The target is the molybdopterin synthase sulfur carrier subunit from Bacteroidota.

Target sequence: MKINILAFGIAREIMGKQEFTLDIPSQSKVQDLLMMLENQFPKFKDLASKTIALNEEYVKMDREINPNDEIAIIPPVSGG

Starting nanobody, numbered sequentially along the chain: EVQLVESGGGLVQAGGSLRLSCVASGITRGPKKQAWYRQPPGNERDWVATIYLDYGEYADSVKGRFTVSRDNAKNTLYLQMNSLEPEDTATYYCWDRRNEIWGQGTLVTVSS

Modelled complex:
């Protein structure tokens, strides 16, 4: 299924773009997506525990992803 | 309809500070991703800062000097600009991703 990725900060730098589409298995959860991204981008591993928003709402790792969902990857705010 | 109105621009000496405001009016669906851009005289519009939910992100040229924030109760986006330099002279625009609209711009002039 097709999904939209919105990446910020270091996540954008690691993946090379801020917005793009990705094809993932149907019935994937947020945690499954993060594992896939860690495999494709080894440096992404540090972001797996970071904040995820789905369709402009903060979500947990067990949230189910639907076709055409927007997944925003938000790195932690550094101190100041 | 939704409109964005910038204010707070003006003339300031180098090293000074300004705070820009962008007020959203009309029926909104709640601002989630908004940004500040600037257009220096005779140049293209450049990205300055983005706010997404509670996360702020900045262009390298303004990082550490500018802070983007939002007051959801007032539907207002802010840009706090400190340690201003002549290179910061530009018309500053706010942008809202959900409604895909721009404000009219507010001019900031930084003199040495």
């Amino acid at each position: 299924m097709k999904i939209n990725i919105l990446a910020f900060g270091i996540a954008r730098e690691i993946m090379g773009k801020q917005e793009f589409t990705l094809d993932i298995p149907s019935q994937s959860k947020v945690q499954d997506l993060l594992m896939m991204l860690e495999n494709q981008f080894p440096k992404f591993k540090d972001l797996a525990s970071k904040t995820i928003a789905l369709n402009e709402e903060y979500v947990k790792m067990d949230r189910e992803i639907n076709p055409n969902d927007e997944i925003a990857i938000i790195p932690p705010v550094s101190g100041g | 309809e939704v409109q964005l109105v910038e204010s707070g621009g003006g003339l300031v000496q180098a090293g000074g500070s300004l705070r820009l405001s962008c007020v959203a009016s009309g029926i909104t669906r709640g601002p989630k991703k908004q940004a500040w851009y600037r257009q220096p005289p005779g140049n293209e519009r450049d990205w300055v800062a983005t706010i997404y939910l509670d996360y702020g992100e900045y262009a390298d040229s303004v990082k550490g000097r500018f802070t983007v924030s939002r007051d959801n109760a007032k539907n207002t986006l802010y840009l706090q600009m400190n340690s201003l330099e002549p290179e910061d002279t530009a018309t500053y625009y706010c942008w809202d991703r959900r409604n895909e609209i721009w404000g009219q711009g507010t001019l900031v002039t930084v003199s040495s």

The structures and binding effects that follow may be plausible, but all are computed and none is measured.

Problem: Taking the starting nanobody as the baseline, what do Y52K and E57D in CDR2 do?

Solution: They cause a large predicted loss. The original Y52 lies against target L6, F8, E56, A72 and I74, a mostly hydrophobic patch. Binder E57 touches target F8, hydrogen bonds to the G9 backbone and forms a salt bridge with R12. The variant cannot be placed reliably, but lysine probably suits that patch poorly, and aspartate may be too short to replace glutamate.

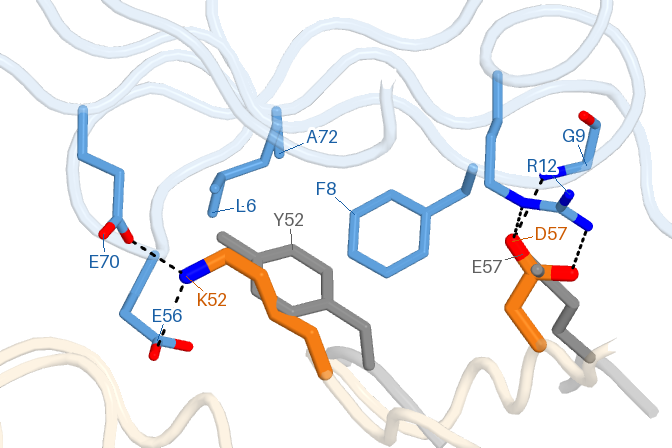
Y52K and E57D near target L6, F8, G9 and R12, with old side chains gray, new ones orange and target residues blue. Only one of the repeated predictions is pictured each time, with dashes for its possible hydrogen bonds; the discussion ignores those that don't recur across predictions.

Problem: How does the nanobody respond to L53V and Y55F in CDR2, plus R98K in CDR3?

Solution: It scores below the baseline, which stays in place. Originally, binder L53 rests against target E56 and Y58, Y55 covers target F8, I74 and P75, and R98 pairs with target E56. Each substitution is conservative, yet together they leave the binding arrangement uncertain, so none can be singled out.

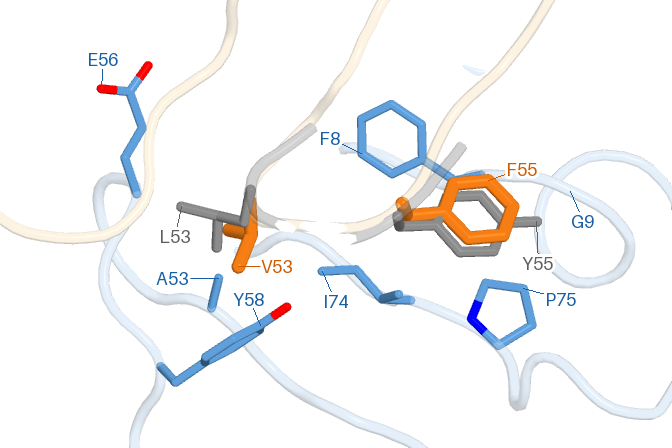
Y55F and L53V beside target F8, E56, Y58, I74 and P75.

Problem: What happens when K32G removes a side chain from CDR1?

Solution: Predicted binding is improved, and K32G joins the baseline. Where lysine leaned on target E56, glycine makes a backbone hydrogen bond to it. Binder K33 gains contact with target F8 and a hydrogen bond to Q18, and binder Y52 bonds to target E70. In exchange, binder D54 loses its backbone bond to target Y58, and R97 its salt bridge to target E70. The smaller, more flexible residue may let the loops settle differently.

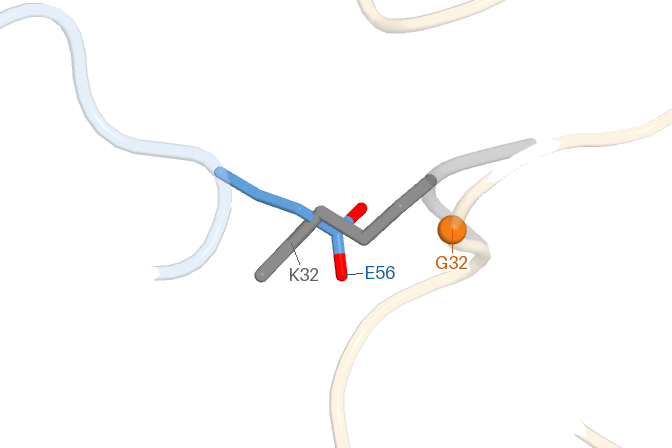
K32G beside target E56, with the old binder superimposed on the new pose.

Problem: What is the effect of P31N and K33W, also in CDR1?

Solution: The pair brings a predicted gain and is carried forward. Binder position 31 only grazes target E56 either way. W33 gives up lysine's salt bridge to target E19 and hydrogen bond to Q18, lying instead against target L6, F8 and Q18. Binder T50 also meets target F8, while the hydrogen bonds just gained by G32 and Y52 disappear. A broad ring covering hydrophobic surface is a likely explanation, though the trial does not separate the substitutions.

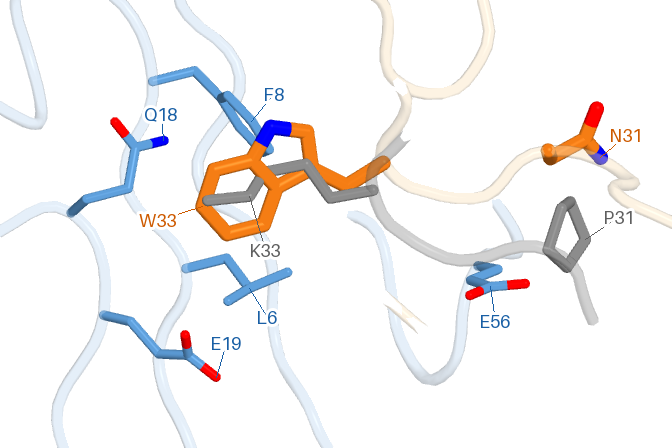
K33W and P31N with target L6, F8, Q18, E19 and E56.

Problem: How do Y55R and R98K fare together?

Solution: The variant is predicted to bind more weakly and is set aside. In the baseline, Y55 contacts target F8, I74, P75 and V77 and hydrogen bonds to the G9 backbone. Arginine retains only I74 and V77, although binder E57 picks up target F8. Since K98 preserves the salt bridge to target E56, the missing tyrosine is the likelier cause.

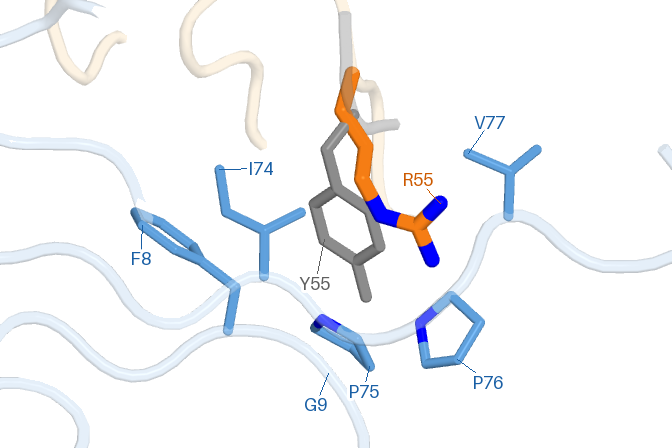
Y55R among target F8, G9, I74, P75 and V77.

Problem: What if Y55R comes with G32L and R98S?

Solution: This design scores far below the baseline, with no dependable model of the complex. It adds bulk where binder G32 skims target E56, removes the Y55 ring from target F8 and P75, and gives up the charge that pairs R98 with target E56. Any of these could contribute.

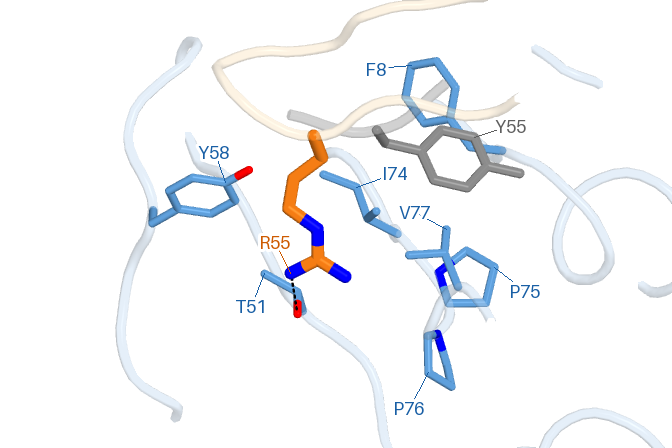
Y55R with target F8, Y58, I74, P75 and V77.

Problem: Where do L53S and R98Y leave the design?

Solution: Predicted binding is greatly reduced. Binder S53 touches and hydrogen bonds to target Y58, but lacks leucine's contact with target E56. Binder Y98 finds no lasting partner in place of arginine's salt bridge. Although binder R29 now reaches target E56, the new contacts apparently cannot offset the combined changes.

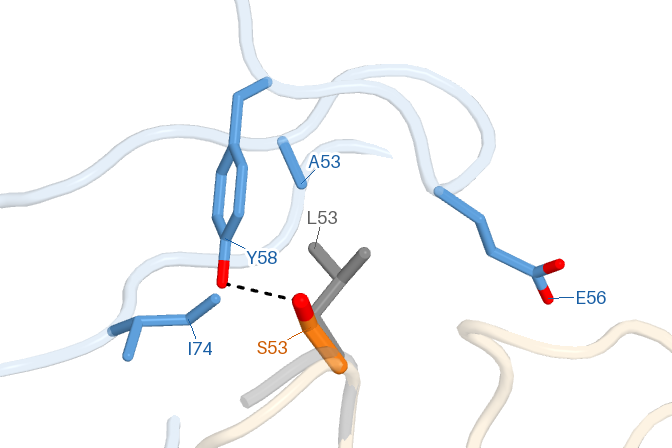
L53S near target A53, E56, Y58 and I74.

Problem: What does Y52T do on its own?

Solution: It gives a predicted loss. Threonine still reaches target F8 and I74, but not L6, E56 or A72. Binder L53 gains contact with target A53 without making up the difference. This suggests that the breadth of the tyrosine matters, since a short side chain covers only part of the patch.

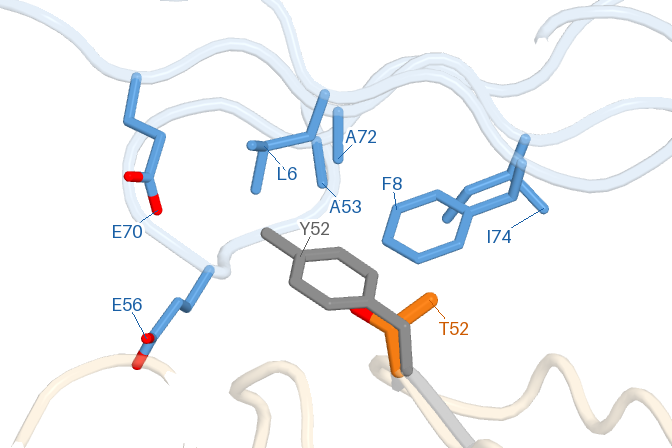
Y52T facing target L6, F8, E56, A72 and I74.

Problem: How does L53Q, exchanging a hydrocarbon for an amide, compare with the baseline?

Solution: It scores below the baseline. Glutamine stays against target Y58 and trades leucine's packing with target E56 for a hydrogen bond to that residue's backbone. Meanwhile, binder Y55 loses its bond to target G9. A nonpolar side chain seems better suited here, perhaps because an amide must shed water to enter the interface.

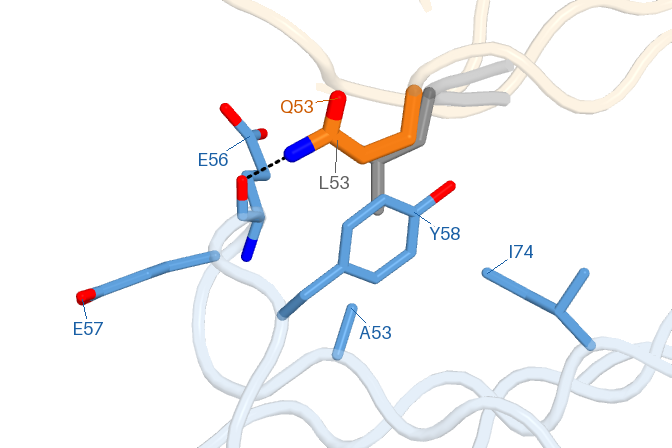
L53Q alongside target A53, E56, E57 and Y58.

Problem: What follows from L53I together with the charge reversal R98D?

Solution: Predicted binding is essentially unchanged, and neither substitution is kept. Isoleucine holds target E56 and Y58 and adds target E57. Binder N31 gains a hydrogen bond to the target E56 backbone and D54 nestles against target Y58, while Y55 loses its bond to target G9. Binder D98 puts a negative charge near target E56 in place of a salt bridge. Either that bridge matters little or the other changes compensate.

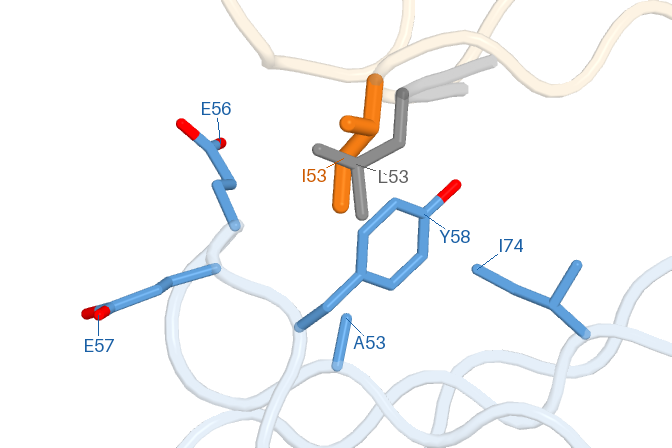
L53I next to target A53, E56, E57 and Y58.

Problem: What happens when D54I puts a hydrophobic side chain at the neighboring CDR2 position?

Solution: The nanobody is predicted to bind more weakly. Aspartate hydrogen bonds to target Y58 through its side chain, whereas isoleucine can do so only through its backbone. A tyrosine offers a polar hydroxyl as well as a ring, and this binder position appears to benefit from a polar side chain.

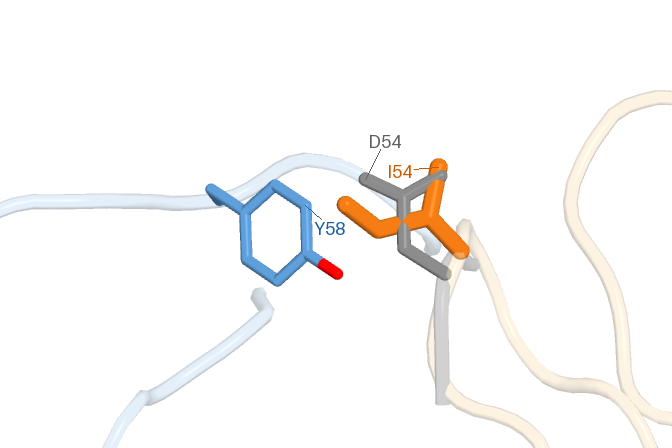
D54I beside target Y58.

Problem: How do G32S and Y52E affect the interface?

Solution: The result is a large predicted loss. Binder S32 makes only glancing contact with target L6, E56 and E70, much as glycine did with E56. Binder E52 keeps target F8 and A72, loses L6 and I74, and brings its charge close to target E56. The bond from Y55 to target G9 and the bridge from R98 to target E56 also go. An acid on a hydrophobic patch, beside another acid, is probably costly, though serine may share the blame.

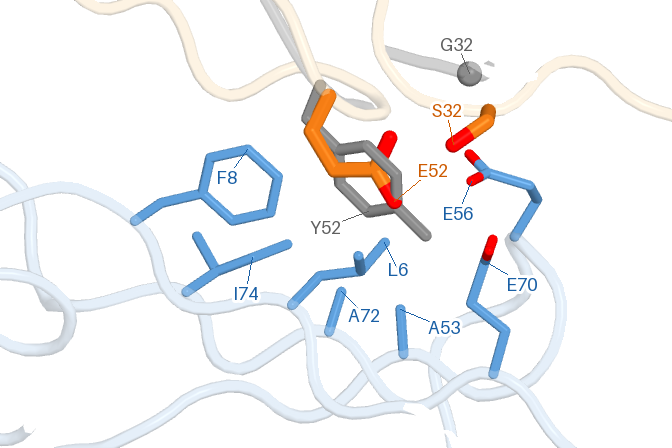
Y52E and G32S around target L6, F8, E56, E70, A72 and I74.

Problem: What comes of G56T in CDR2 with R98N and E100D in CDR3?

Solution: The variant is predicted to bind more tightly, so all three enter the baseline. Binder N98 replaces the salt bridge to target E56 with a hydrogen bond. Binder positions 56 and 100 have no persistent target contact before or after. A neutral amide can partner a carboxylate, but the contacts do not explain the gain or show which substitution supplies it.

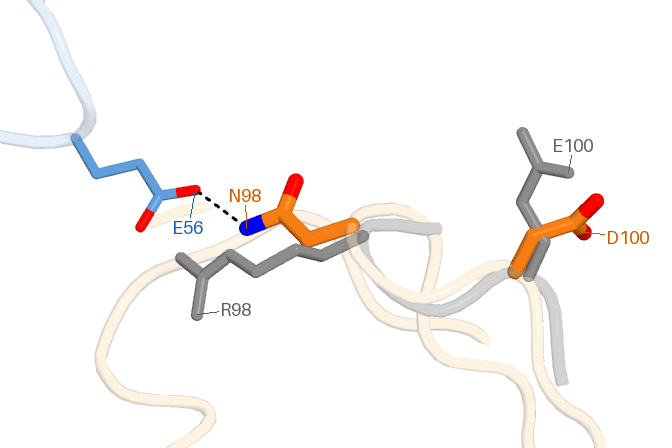
R98N and E100D with target E56.

Problem: What about R29F, Y55D and R97V, one substitution in each CDR?

Solution: Predicted binding is sharply reduced, and the variant has no trustworthy placement. In the baseline, R29 only brushes target E56, but Y55 engages target F8, G9, I74 and P75, and R97 forms salt bridges with target E19 and E70. Removing both an aromatic ring and a complementary charge plausibly accounts for the loss.

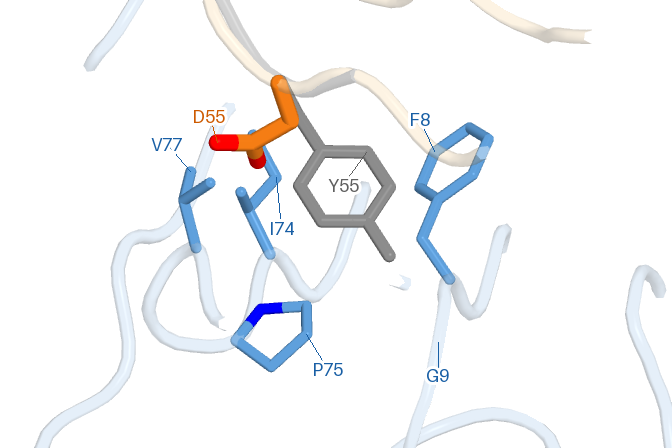
Y55D near target F8, G9, I74 and P75, with the variant superimposed on the earlier design's pose.

Problem: How does L53Q behave alongside E57I?

Solution: The combination scores far below the baseline. Binder Q53 keeps target Y58 but loses E56. Binder I57 merely grazes target G9, without glutamate's hydrogen bond to that backbone or its salt bridge to target R12. Binder Y52 does gain a bond to the target E56 backbone. L53Q alone cost less on the previous baseline, which suggests that the polar contacts of binder E57 matter too.

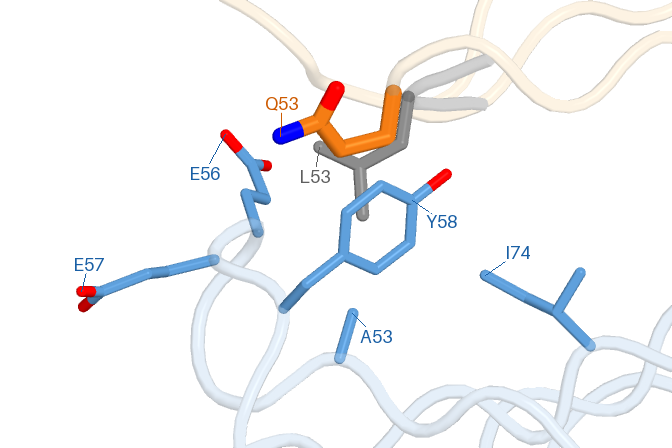
L53Q with target A53, E56, Y58 and I74.

Problem: What does R29S change in CDR1?

Solution: The design scores about level with the baseline, which retains R29. Arginine's faint contact with target E56 disappears, and serine finds no stable replacement. This position seems peripheral: a positive charge near an acidic residue does not necessarily contribute much.

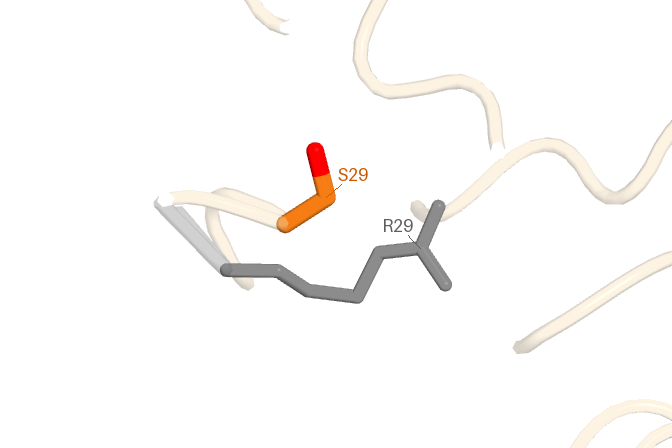
R29S, with no target residue close enough to be drawn.

Problem: What is the outcome of T50S and Y52L in CDR2?

Solution: Together they give a predicted loss. Serine drops the contact that binder T50 makes with target F8. Leucine touches only F8, where Y52 also spans target L6, A53, E56, A72 and I74, and binder D54 loses a backbone bond to target Y58. As with Y52T, reduced coverage is a likely cause, although T50S may contribute.

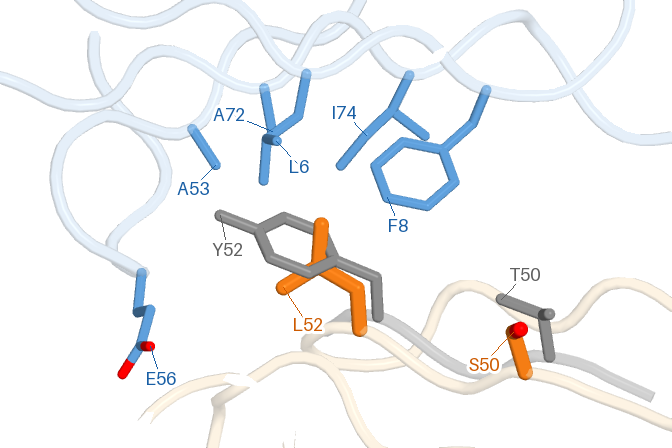
Y52L and T50S opposite target L6, F8, A53, A72 and I74.

Problem: How do G32N, Y52H and E57D perform as a set?

Solution: The variant is predicted to bind far more weakly. Binder N32 makes fuller contact with target E56 than glycine does, but H52 retains only target F8 from tyrosine's patch. Binder D57 loses both the hydrogen bond to target G9 and the salt bridge to R12. Keeping a ring or a charge may not be enough when the side chain has less reach.

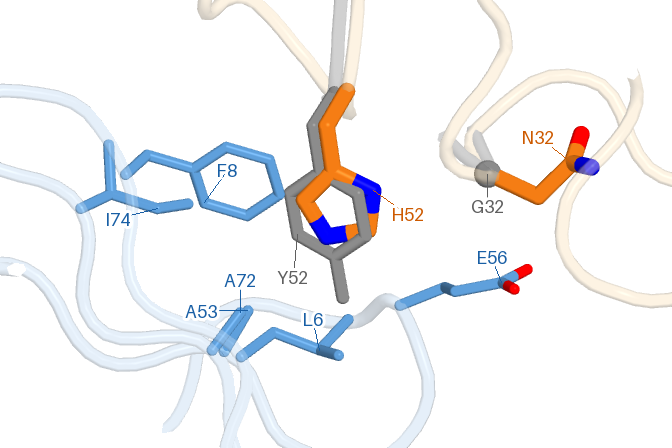
Y52H and G32N near target L6, F8, E56, A72 and I74.

Problem: What does L53I do by itself?

Solution: Predicted binding is about the same, so L53 stays. Isoleucine again adds target E57 to the contacts with E56 and Y58. Binder N31 bonds to the target E56 backbone, and D54 trades its backbone bond to target Y58 for packing. Either hydrophobic isomer appears to fit, which also suggests that R98D cost little when paired with L53I earlier.

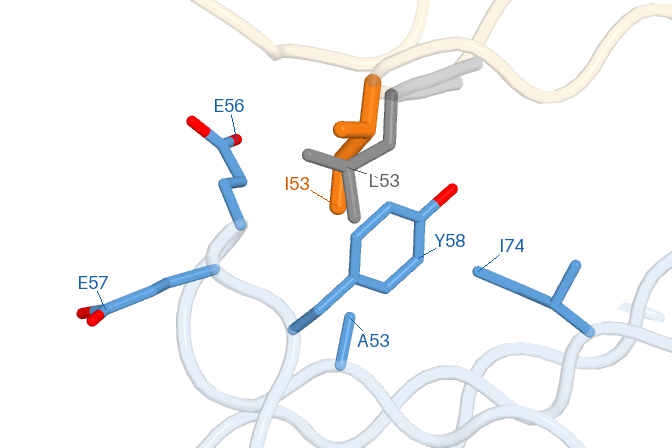
L53I among target A53, E56, E57, Y58 and I74.

The best design overall carries P31N, K32G, K33W, G56T, R98N and E100D. It shows a large predicted gain over the start, and its interface is modelled with confidence.

Final sequence: EVQLVESGGGLVQAGGSLRLSCVASGITRGNGWQAWYRQPPGNERDWVATIYLDYTEYADSVKGRFTVSRDNAKNTLYLQMNSLEPEDTATYYCWDRNNDIWGQGTLVTVSS

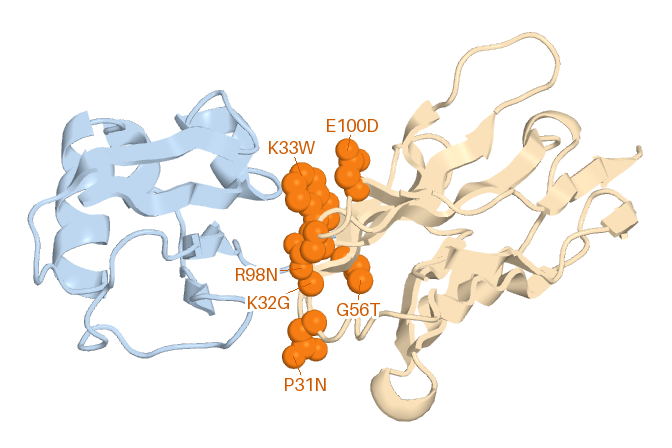
The whole final complex, with the target pale blue, the binder pale orange and side chains that differ from the start as orange spheres.

The predictions favor broad aromatic coverage of the target's hydrophobic strands around L6, F8, A72 and I74. Binder Y52 spans this patch, W33 covers target L6, F8 and Q18, and T50 adds contact with target F8. Binder Y55 extends the coverage to target P75 while bonding to the G9 backbone. Nearby, leucine or isoleucine at binder position 53 suits target E56 and Y58, and glycine is preferred to lysine at binder position 32.

Around that core, they favor polar partners with enough reach: binder E57 for target G9 and R12, binder D54 for target Y58, and probably binder R97 for target E19 and E70. Binder N98 hydrogen bonds to target E56, so a positive charge seems unnecessary there. The nanobody's framework residue K63 also meets target G79, though no trial tests its importance.

The changes to avoid, according to these predictions, are smaller or charged residues at binder position 52, charged residues at 55, polar residues at 53, a hydrophobic replacement at 54, and shortening or removing the acid at 57. The evidence for positions 55 and 57 comes only from combined substitutions, so it is less direct than that for 52, 53 and 54.